# Editing a nanobody against RsbS

The target was RsbS from Labilithrix luteola, a negative regulator of sigma-B, and the binder was a 120-residue nanobody. All structures and binding changes described here are computed predictions, not experimental observations.

Target sequence: MDKNAVRKIGQMLLVVVPPDLTDSDIIELRREAVKSARKYASTWVLLDFSEVQICDSYFGRFIHSMSQMAQLVGAEAIVCGLSDAVVETLVDMGLWLEGVRVTLDVDSALALTTKAKK

Starting nanobody: EVQLVESGGGLVQAGGSLRLSCAASGFTFTVLASTWYRQAPGKEREWVAAIFQGGKTKYADSVKGRFTISRDNSKNTVYLQMNSLKPEDTAVYYCNVLATDEDAYARNYWGQGTQVTVSS

Predicted structure:
Amino acid sequence: MDKNAVRKIGQMLLVVVPPDLTDSDIIELRREAVKSARKYASTWVLLDFSEVQICDSYFGRFIHSMSQMAQLVGAEAIVCGLSDAVVETLVDMGLWLEGVRVTLDVDSALALTTKAKK
Amino acid sequence: EVQLVESGGGLVQAGGSLRLSCAASGFTFTVLASTWYRQAPGKEREWVAAIFQGGKTKYADSVKGRFTISRDNSKNTVYLQMNSLKPEDTAVYYCNVLATDEDAYARNYWGQGTQVTVSS
Repeated sequence: MDKNAVRKIGQMLLVVVPPDLTDSDIIELRREAVKSARKYASTWVLLDFSEVQICDSYFGRFIHSMSQMAQLVGAEAIVCGLSDAVVETLVDMGLWLEGVRVTLDVDSALALTTKAKK
Repeated sequence: EVQLVESGGGLVQAGGSLRLSCAASGFTFTVLASTWYRQAPGKEREWVAAIFQGGKTKYADSVKGRFTISRDNSKNTVYLQMNSLKPEDTAVYYCNVLATDEDAYARNYWGQGTQVTVSS
């Protein structure tokens, strides 16, 4: 697990999703994200998938688990950086992204958070 | 509201060609995937072809080499060129678009379908 996977950017907590998530990595990453979101009073949790090239059912469950965690600490989750390969896998597995906030990249997510403040 | 309208279906003899269109009206902000499905009477809906945001395409084995998916982003339209049609291709063809709305929520949009009938 990369120690710098969870970082603060203003009111947004950036979570860089590692390319090879294990069950223990998911637990650790979620724990660190909760800790940091509470510490910084984050209102947004951005899940950056730009390093992820291979996806399985764990990533779909991870997205929903992190969204639920964000709501519990008063934040909203955004997913960004999804590659075509990851989208293909999520669609093939029937893990449709319906109802999840998605942007192309971190900059687009920052723009979304600025718009939503009003 | 986003609406998808398929067109280009019809009756054609085996060996013929058709070009299906799926036009989006309304606003979509990020299109993640556009997919064609088909459903023959009494059968389950089957996946046919997809084009993803980055341009990757994928085809079902049964249509590889005969069907080509493409898109024109300036017209918000996805196409399915169907060549060397066989009676087995007879089905209602549906367009699905996975895209975000103005609040960035991902949604699946479906068209109503267009009938393709291939006579022997």

Residues are numbered sequentially along each chain, without an antibody numbering scheme.

The site on RsbS included a helix bearing Asp84, Val87, Glu88, Leu90 and Val91, a loop from Leu95 to Glu98, and a strand from Gly99 to Thr103, with Leu104 and Leu112 nearby. In the starting model, the nanobody's CDR2 loop met the helix, CDR3 lay along the strand, and CDR1 touched target Val102 and Leu104. Each variant was compared with the parent sequence, meaning the best design up to that point.

## Y105D and N108A

Together, the CDR3 edits Y105D and N108A were predicted to be severely damaging. Binder Tyr105 had lain against target Gly99, Val100 and Arg101, hydrogen-bonding to the arginine, while binder Asn108 only grazed target Trp96. The variant could not be placed reliably on the target, so there were no new contacts to interpret, and neither edit could be singled out.

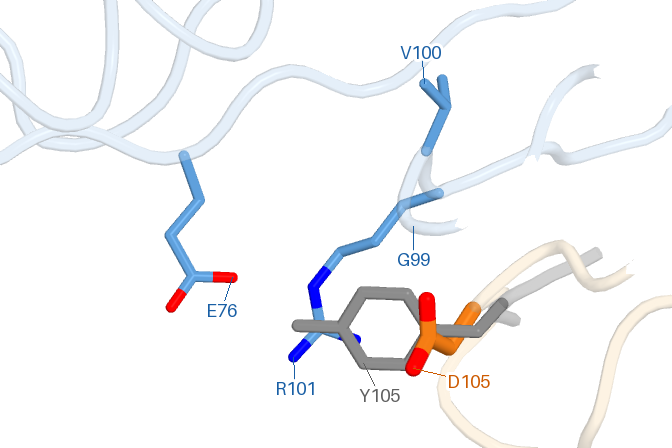
Y105D near target Gly99, Val100 and Arg101, with the old side chain gray, the new one orange and target residues blue. Here and below, any dashes link polar atoms that lie close in one sampled model; only those that persist from model to model count as bonds in the text.

## A104I and N108I

The pair A104I and N108I was expected to hurt badly. Binder Ala104 had touched target Arg101 and Leu112 and formed a backbone-to-backbone hydrogen bond with target Val102. A branched isoleucine might disturb that pairing, but no trustworthy arrangement emerged, and N108I could also have contributed.

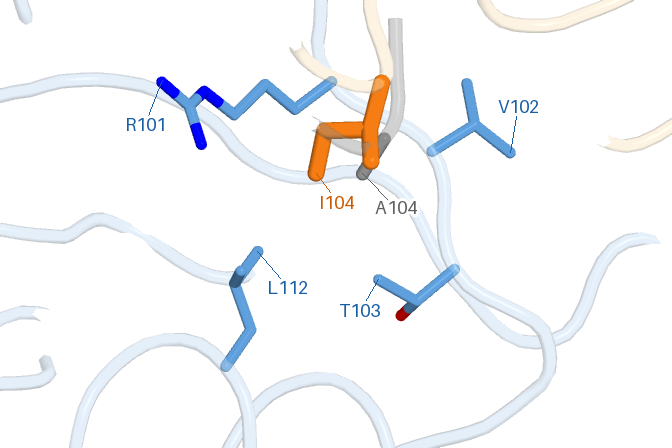
A104I near target Arg101, Val102 and Leu112.

## A104D

With A104D alone, the nanobody was predicted to bind far worse. Again its placement was uncertain. Alanine's methyl group had rested against target Leu112, so a plausible cause was the cost of stripping water from a charged group beside a hydrophobic residue. The nearby target Arg101 apparently did not compensate.

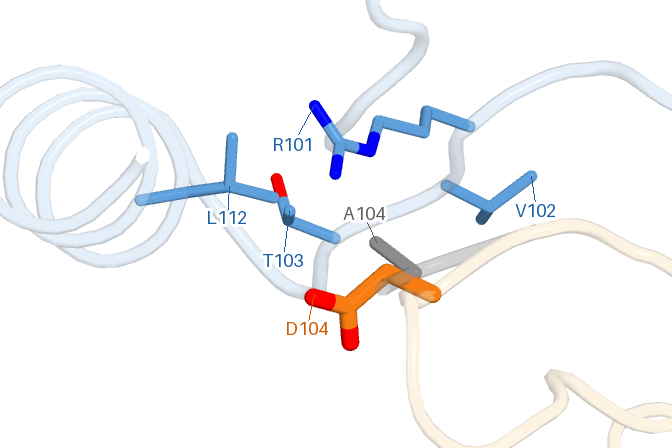
A104D near target Arg101, Val102 and Leu112.

## Q53R and K56T

In CDR2, Q53R and K56T were predicted to stabilize the complex. Binder Thr56 kept the lysine's packing and backbone hydrogen bond with target Asp84 and added a further hydrogen bond to it, as suits a short hydroxyl-bearing side chain beside a carboxylate. Binder Arg53 still touched target Leu104 but lacked the glutamine's backbone bond to Asp84.

The salt bridges from binder Lys56 to target Glu88 and from binder Lys58 to target Asp92 disappeared. Close hydrogen bonding may have mattered more than those charge pairs, although neither edit was isolated. Both entered the parent sequence.

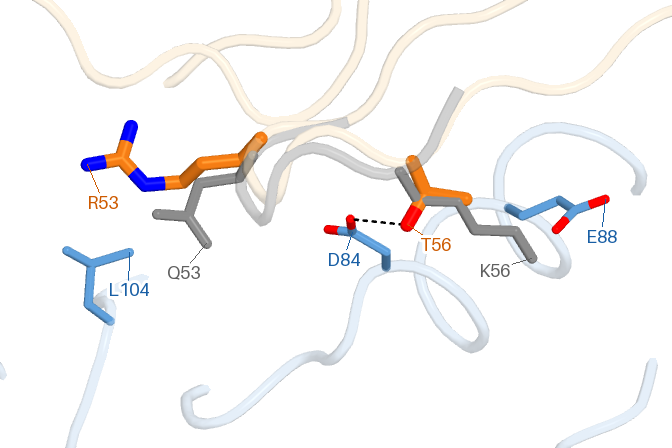
K56T and Q53R near target Asp84, Glu88 and Leu104.

## N96S

N96S was predicted to be harmless, with no benefit. Neither asparagine nor serine at this CDR3 position made lasting contact with the target, which probably explains the indifference. Binder Ala104 regained a contact with target Arg101, but the parent sequence stayed as it was.

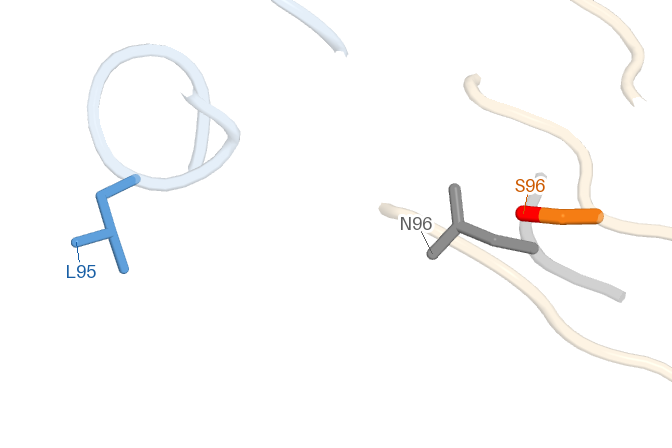
N96S near target Leu95.

## Y105Q

The edit Y105Q was predicted to be tolerated, leaving binding about level. Binder Gln105 still touched target Gly99 but lost tyrosine's packing and hydrogen bond with target Arg101. Meanwhile, target Glu98 gained a salt bridge from binder Arg107 and a backbone hydrogen bond from binder Asn108, which may have offset the loss. The edit was not kept.

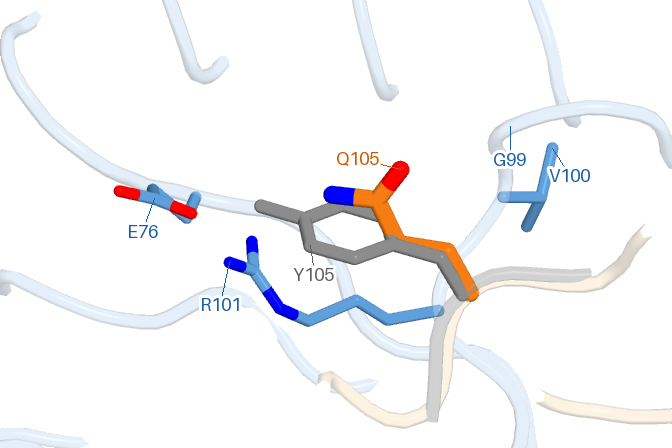
Y105Q near target Gly99, Val100 and Arg101.

## F52I and Y105N

Combining F52I with Y105N was predicted to destabilize the complex greatly. Binder Ile52 touched target Asp84, Val87 and Glu88, as phenylalanine had, whereas binder Asn105 only brushed target Val100 and Arg101. Recovery of the salt bridge from binder Lys58 to target Asp92 did not rescue the variant. Since glutamine had been acceptable at binder position 105, losing tyrosine seemed an incomplete explanation. Asparagine's shorter reach or the missing ring at binder position 52 may have mattered.

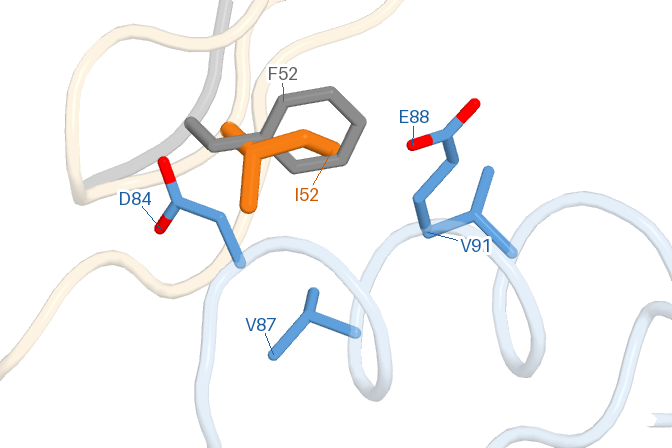
F52I near target Asp84, Val87 and Glu88.

## Y105H

Y105H was expected neither to help nor to hurt. The binder's histidine ring still lay against target Gly99 and Arg101, though without tyrosine's hydrogen bond, and binder Asn108 gained a backbone bond to target Glu98. That tyrosine bond thus appeared dispensable. The parent sequence was unchanged.

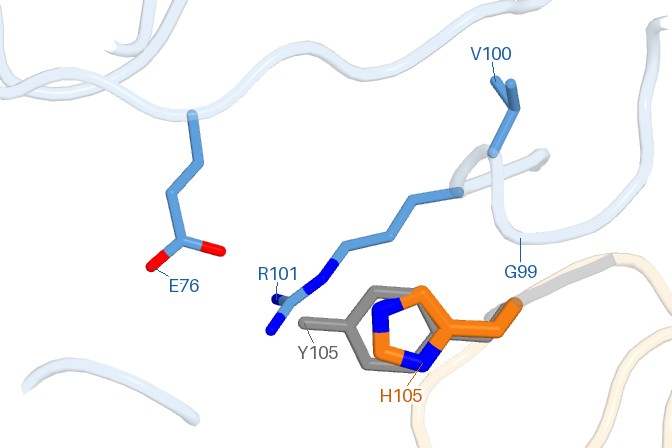
Y105H near target Gly99, Val100 and Arg101.

## F52L and A106V

The variant carrying F52L and A106V was predicted to bind worse. Binder Leu52 retained target Asp84 and Glu88 but lost Val87. Binder Val106 kept alanine's contact with target Leu97 and its backbone bonds to Gly99 and Val100, and also reached Glu98 and Val102. Poorer coverage of the helix was a possible cause, but extra contacts can also mean crowding, so either edit could have been responsible.

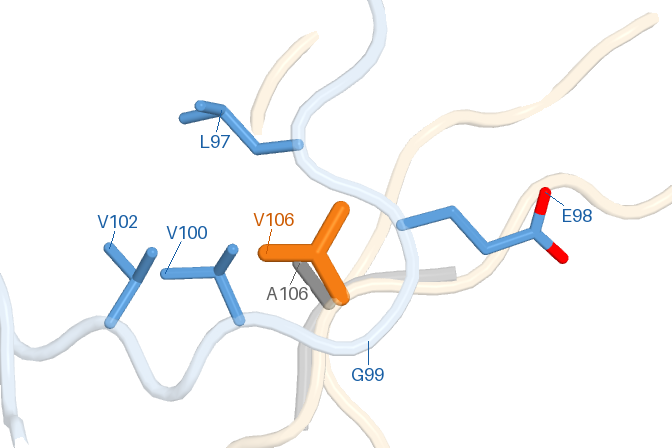
A106V near target Leu97, Glu98, Gly99, Val100 and Val102.

## F52Y and L98W

F52Y together with L98W was predicted to be advantageous. Binder Tyr52 touched the same helix residues as phenylalanine. Binder Leu98, in CDR3, had scarcely reached target Val87 and Val91, whereas tryptophan nestled against target Val87, Leu90, Val91, Trp96 and Leu97 and hydrogen-bonded to the Trp96 backbone. Binder Asn108 also gained contacts with target Trp96 and Glu98.

A broad indole ring with an NH donor suits a hydrophobic patch edged by exposed backbone. That made L98W the likelier contributor, though it was not tested alone. Both edits were carried forward.

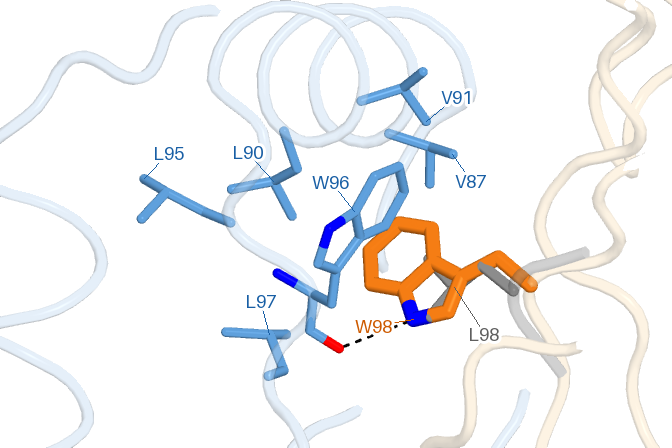
L98W near target Val87, Leu90, Val91, Trp96 and Leu97.

## S34T

For S34T, binding was predicted to stay about the same. This CDR1 position had no persistent target contact before or after, so the added methyl group presumably had little to offer. Binder Asn108 lost its backbone bond to target Glu98 without evident cost, and the edit was left out.

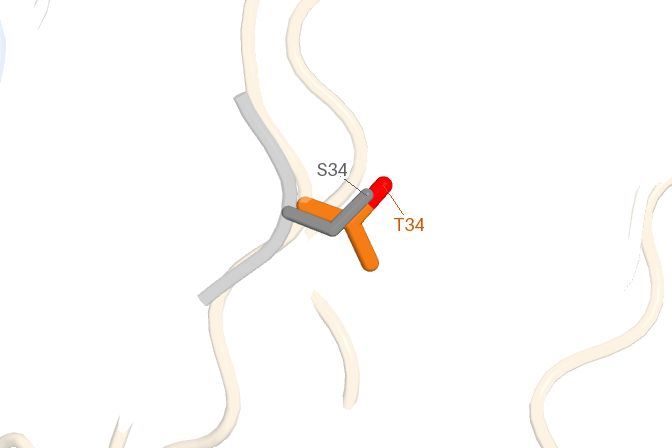
S34T, with no target residue close enough to be drawn.

## A104G

A104G was predicted to be harmless but no improvement. Binder Gly104 lost alanine's contact with target Leu112 while preserving the backbone bond to target Val102, and the bond from binder Asn108 to target Glu98 lapsed. The backbone pairing seemed to matter more here than the methyl group. Alanine remained in the parent sequence.

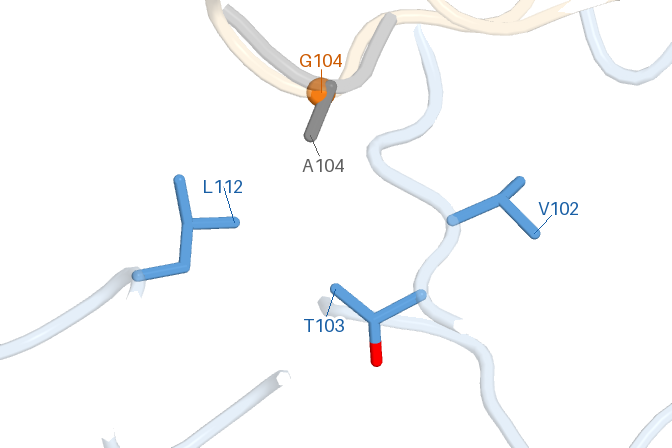
A104G near target Val102, Thr103 and Leu112.

## Y52E and A104F

The edits Y52E and A104F were jointly predicted to be harmful. Binder Glu52 lost contact with target Val87 and Glu88 and put a negative charge beside target Asp84, which also lost hydrogen bonds from binder Gly54 and Thr56. Binder Phe104 kept the backbone bond to target Val102 and touched Thr103 as well as Leu112, so a large side chain could evidently fit. Charge repulsion in CDR2 was the more plausible cause, although the edits were not separated.

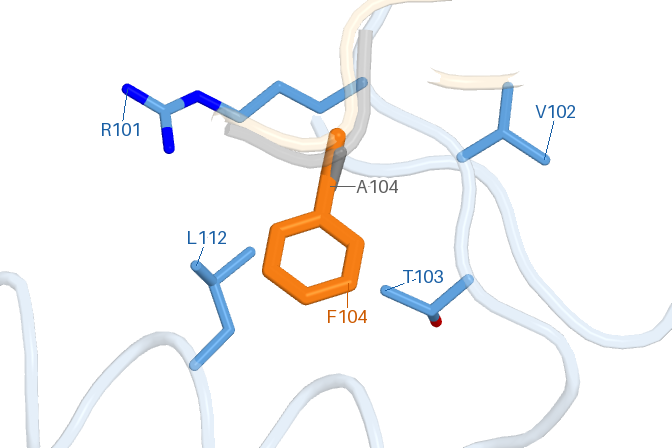
A104F near target Val102, Thr103 and Leu112.

## Y105H and R107V

Pairing Y105H with R107V was predicted to be tolerated, without gain. Binder His105 touched target Gly99 and Arg101 but gave up tyrosine's contact with Val100 and its hydrogen bonds to Glu76 and Arg101. Binder Arg107 had only skimmed target Glu98 and Gly99, and valine made no sustained contact. Both positions appeared to allow some variety, and neither edit was adopted.

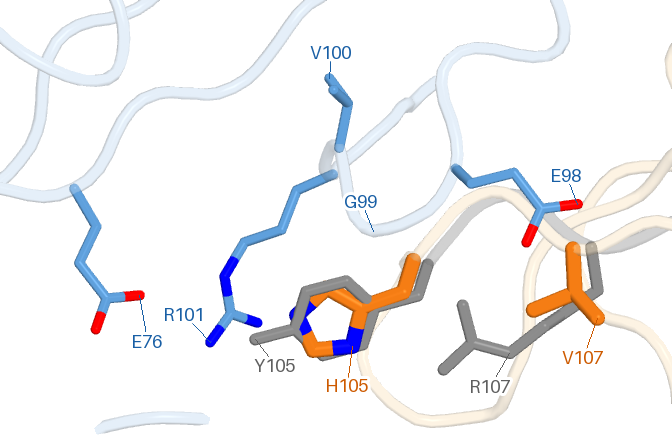
Y105H and R107V near target Glu76, Glu98, Gly99 and Arg101.

## Y52F and A106S

With Y52F and A106S, the complex was predicted to be about as stable as before. Binder Phe52 preserved tyrosine's contacts, suggesting that the hydroxyl added little and that L98W had driven the earlier gain. Binder Ser106 kept alanine's contact with target Leu97 and backbone bond to Val100, adding hydrogen bonds to the backbone of Trp96, Leu97 and Gly99. These may merely have replaced bonds to water. The parent sequence stood.

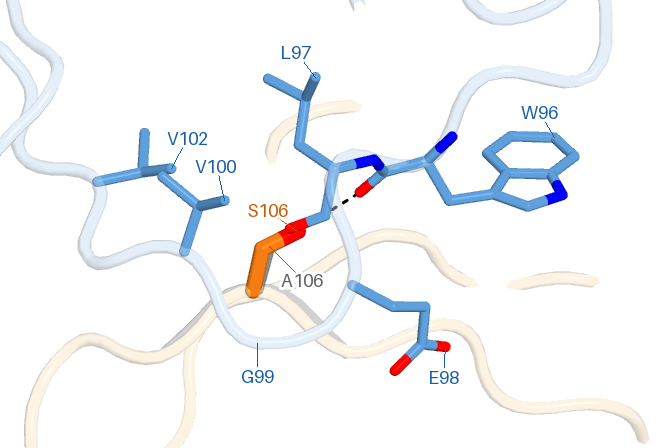
A106S near target Trp96, Leu97, Gly99 and Val100.

## T56S and A106K

T56S with A106K was expected to hurt substantially. Binder Ser56 retained a hydrogen bond to target Asp84 but lost threonine's packing and backbone bond there. Binder Lys106 reached target Trp96 and formed a salt bridge with Glu98, yet lost alanine's contact with Leu97 and backbone bond to Val100. Another salt bridge appeared between binder Asp103 and target Lys115. The new charge pairs apparently could not make up for loosening both CDR2 and CDR3.

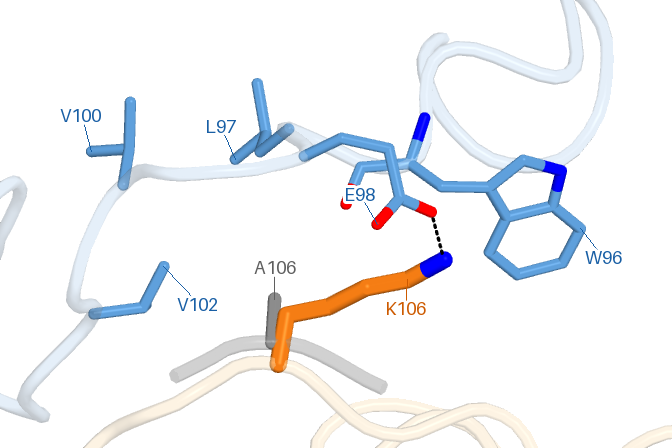
A106K near target Trp96, Leu97, Glu98 and Val100.

## A104S and R107Y

The combination of A104S and R107Y was predicted to bind neither better nor worse. Like glycine, binder Ser104 maintained the backbone bond to target Val102 without touching Leu112. Binder Tyr107 found no stable partner in place of arginine's faint contacts, and binder Ala106 lost contact with target Leu97. These losses seemed minor, and the edits were not retained.

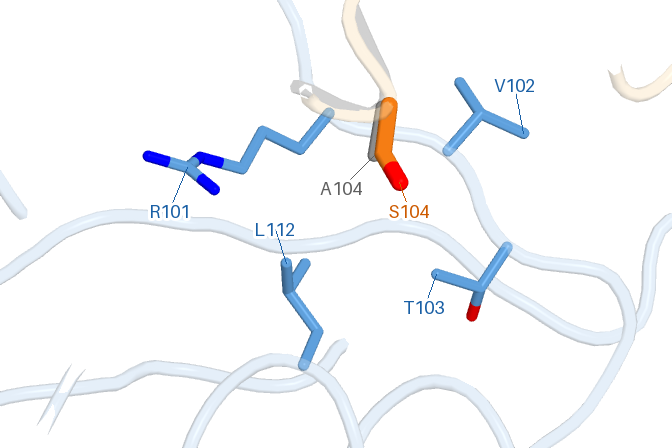
A104S near target Val102, Thr103 and Leu112.

## G54N and W98L

G54N and W98L together were predicted to be highly damaging. Back at binder position 98, leucine only grazed target Val91, abandoning tryptophan's hydrophobic contacts and its hydrogen bond to target Trp96. Binder Asn54 kept glycine's backbone bond to target Asp84 and pressed against that residue, while binder Thr56 lost a hydrogen bond to it. The result supported the value of tryptophan, but disturbance of CDR2 could have added to the loss.

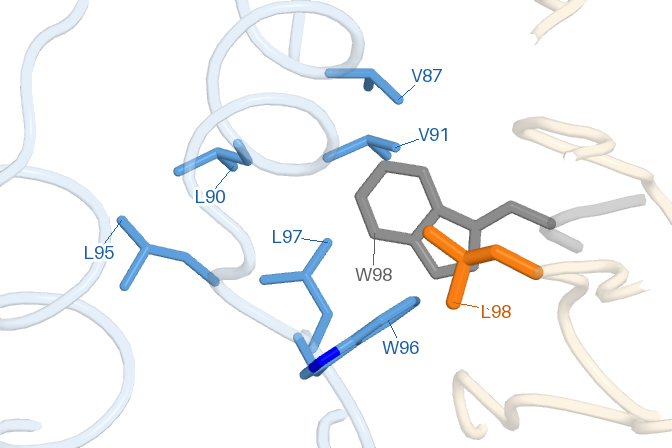
W98L near target Val87, Leu90, Val91, Trp96 and Leu97.

## L32Y

The CDR1 edit L32Y was predicted to be helpful. Binder Leu32 had touched only target Val102, while tyrosine also reached Val87 and Leu104. Its longer, flat side chain probably covered more hydrophobic surface between the helix and strand, outweighing the loss of contact between binder Trp98 and target Val91. The edit joined the parent sequence.

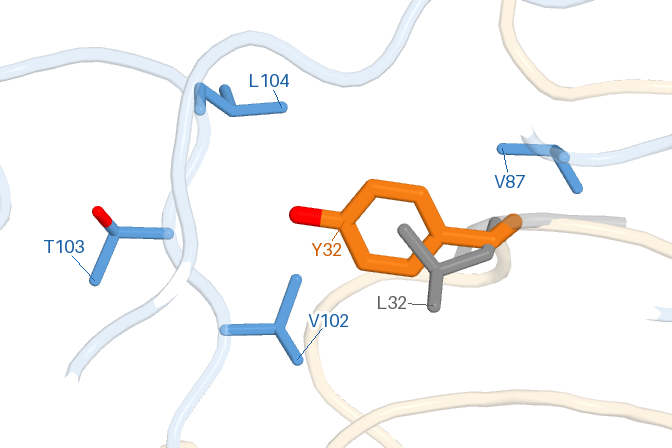
L32Y near target Val87, Val102 and Leu104.

## The resulting design

The best design overall carried L32Y, F52Y, Q53R, K56T and L98W. It was predicted to bind far better than the starting nanobody, with a confidently modelled interface.

Final nanobody: EVQLVESGGGLVQAGGSLRLSCAASGFTFTVYASTWYRQAPGKEREWVAAIYRGGTTKYADSVKGRFTISRDNSKNTVYLQMNSLKPEDTAVYYCNVWATDEDAYARNYWGQGTQVTVSS

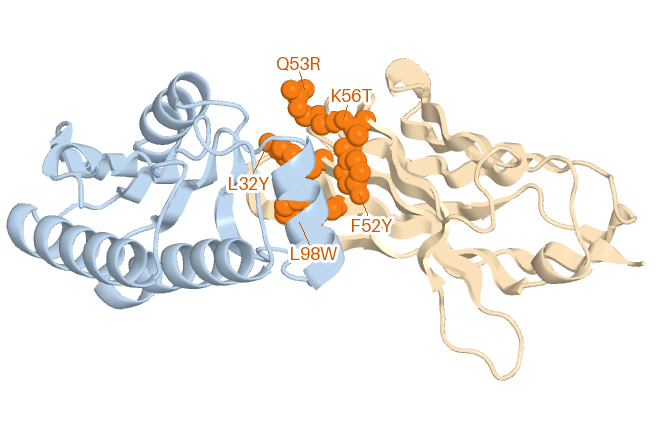
The final complex, with the target pale blue, the binder pale orange and side chains that differ from the start as orange spheres.

## What RsbS wants from a binder

The predictions favored large aromatic side chains over the target's hydrophobic surface. Binder Trp98 covered target Val87, Leu90, Trp96 and Leu97, and binder Tyr32 spanned target Val87, Val102 and Leu104. At binder position 52, either tyrosine or phenylalanine suited the helix, while variants containing isoleucine, leucine or glutamate fared worse, always alongside another edit.

Around target Asp84, the predictions favored hydrogen bonds from binder Gly54, Gly55 and Thr56, flanked by binder Arg53 against target Leu104 and binder Lys58 paired with target Glu88. Along the target strand, they favored preserving the backbone bonds of binder positions 104 and 106. Alanine or serine served at both, and glycine also served at 104. Binder position 105 accepted tyrosine, histidine or glutamine, while edits at 34, 96 and 107 made little difference.

The predictions argued against aspartate at binder position 104 and, less directly, against a negative charge beside target Asp84, a smaller residue at binder position 98, or trading close packing and backbone bonds for extra salt bridges.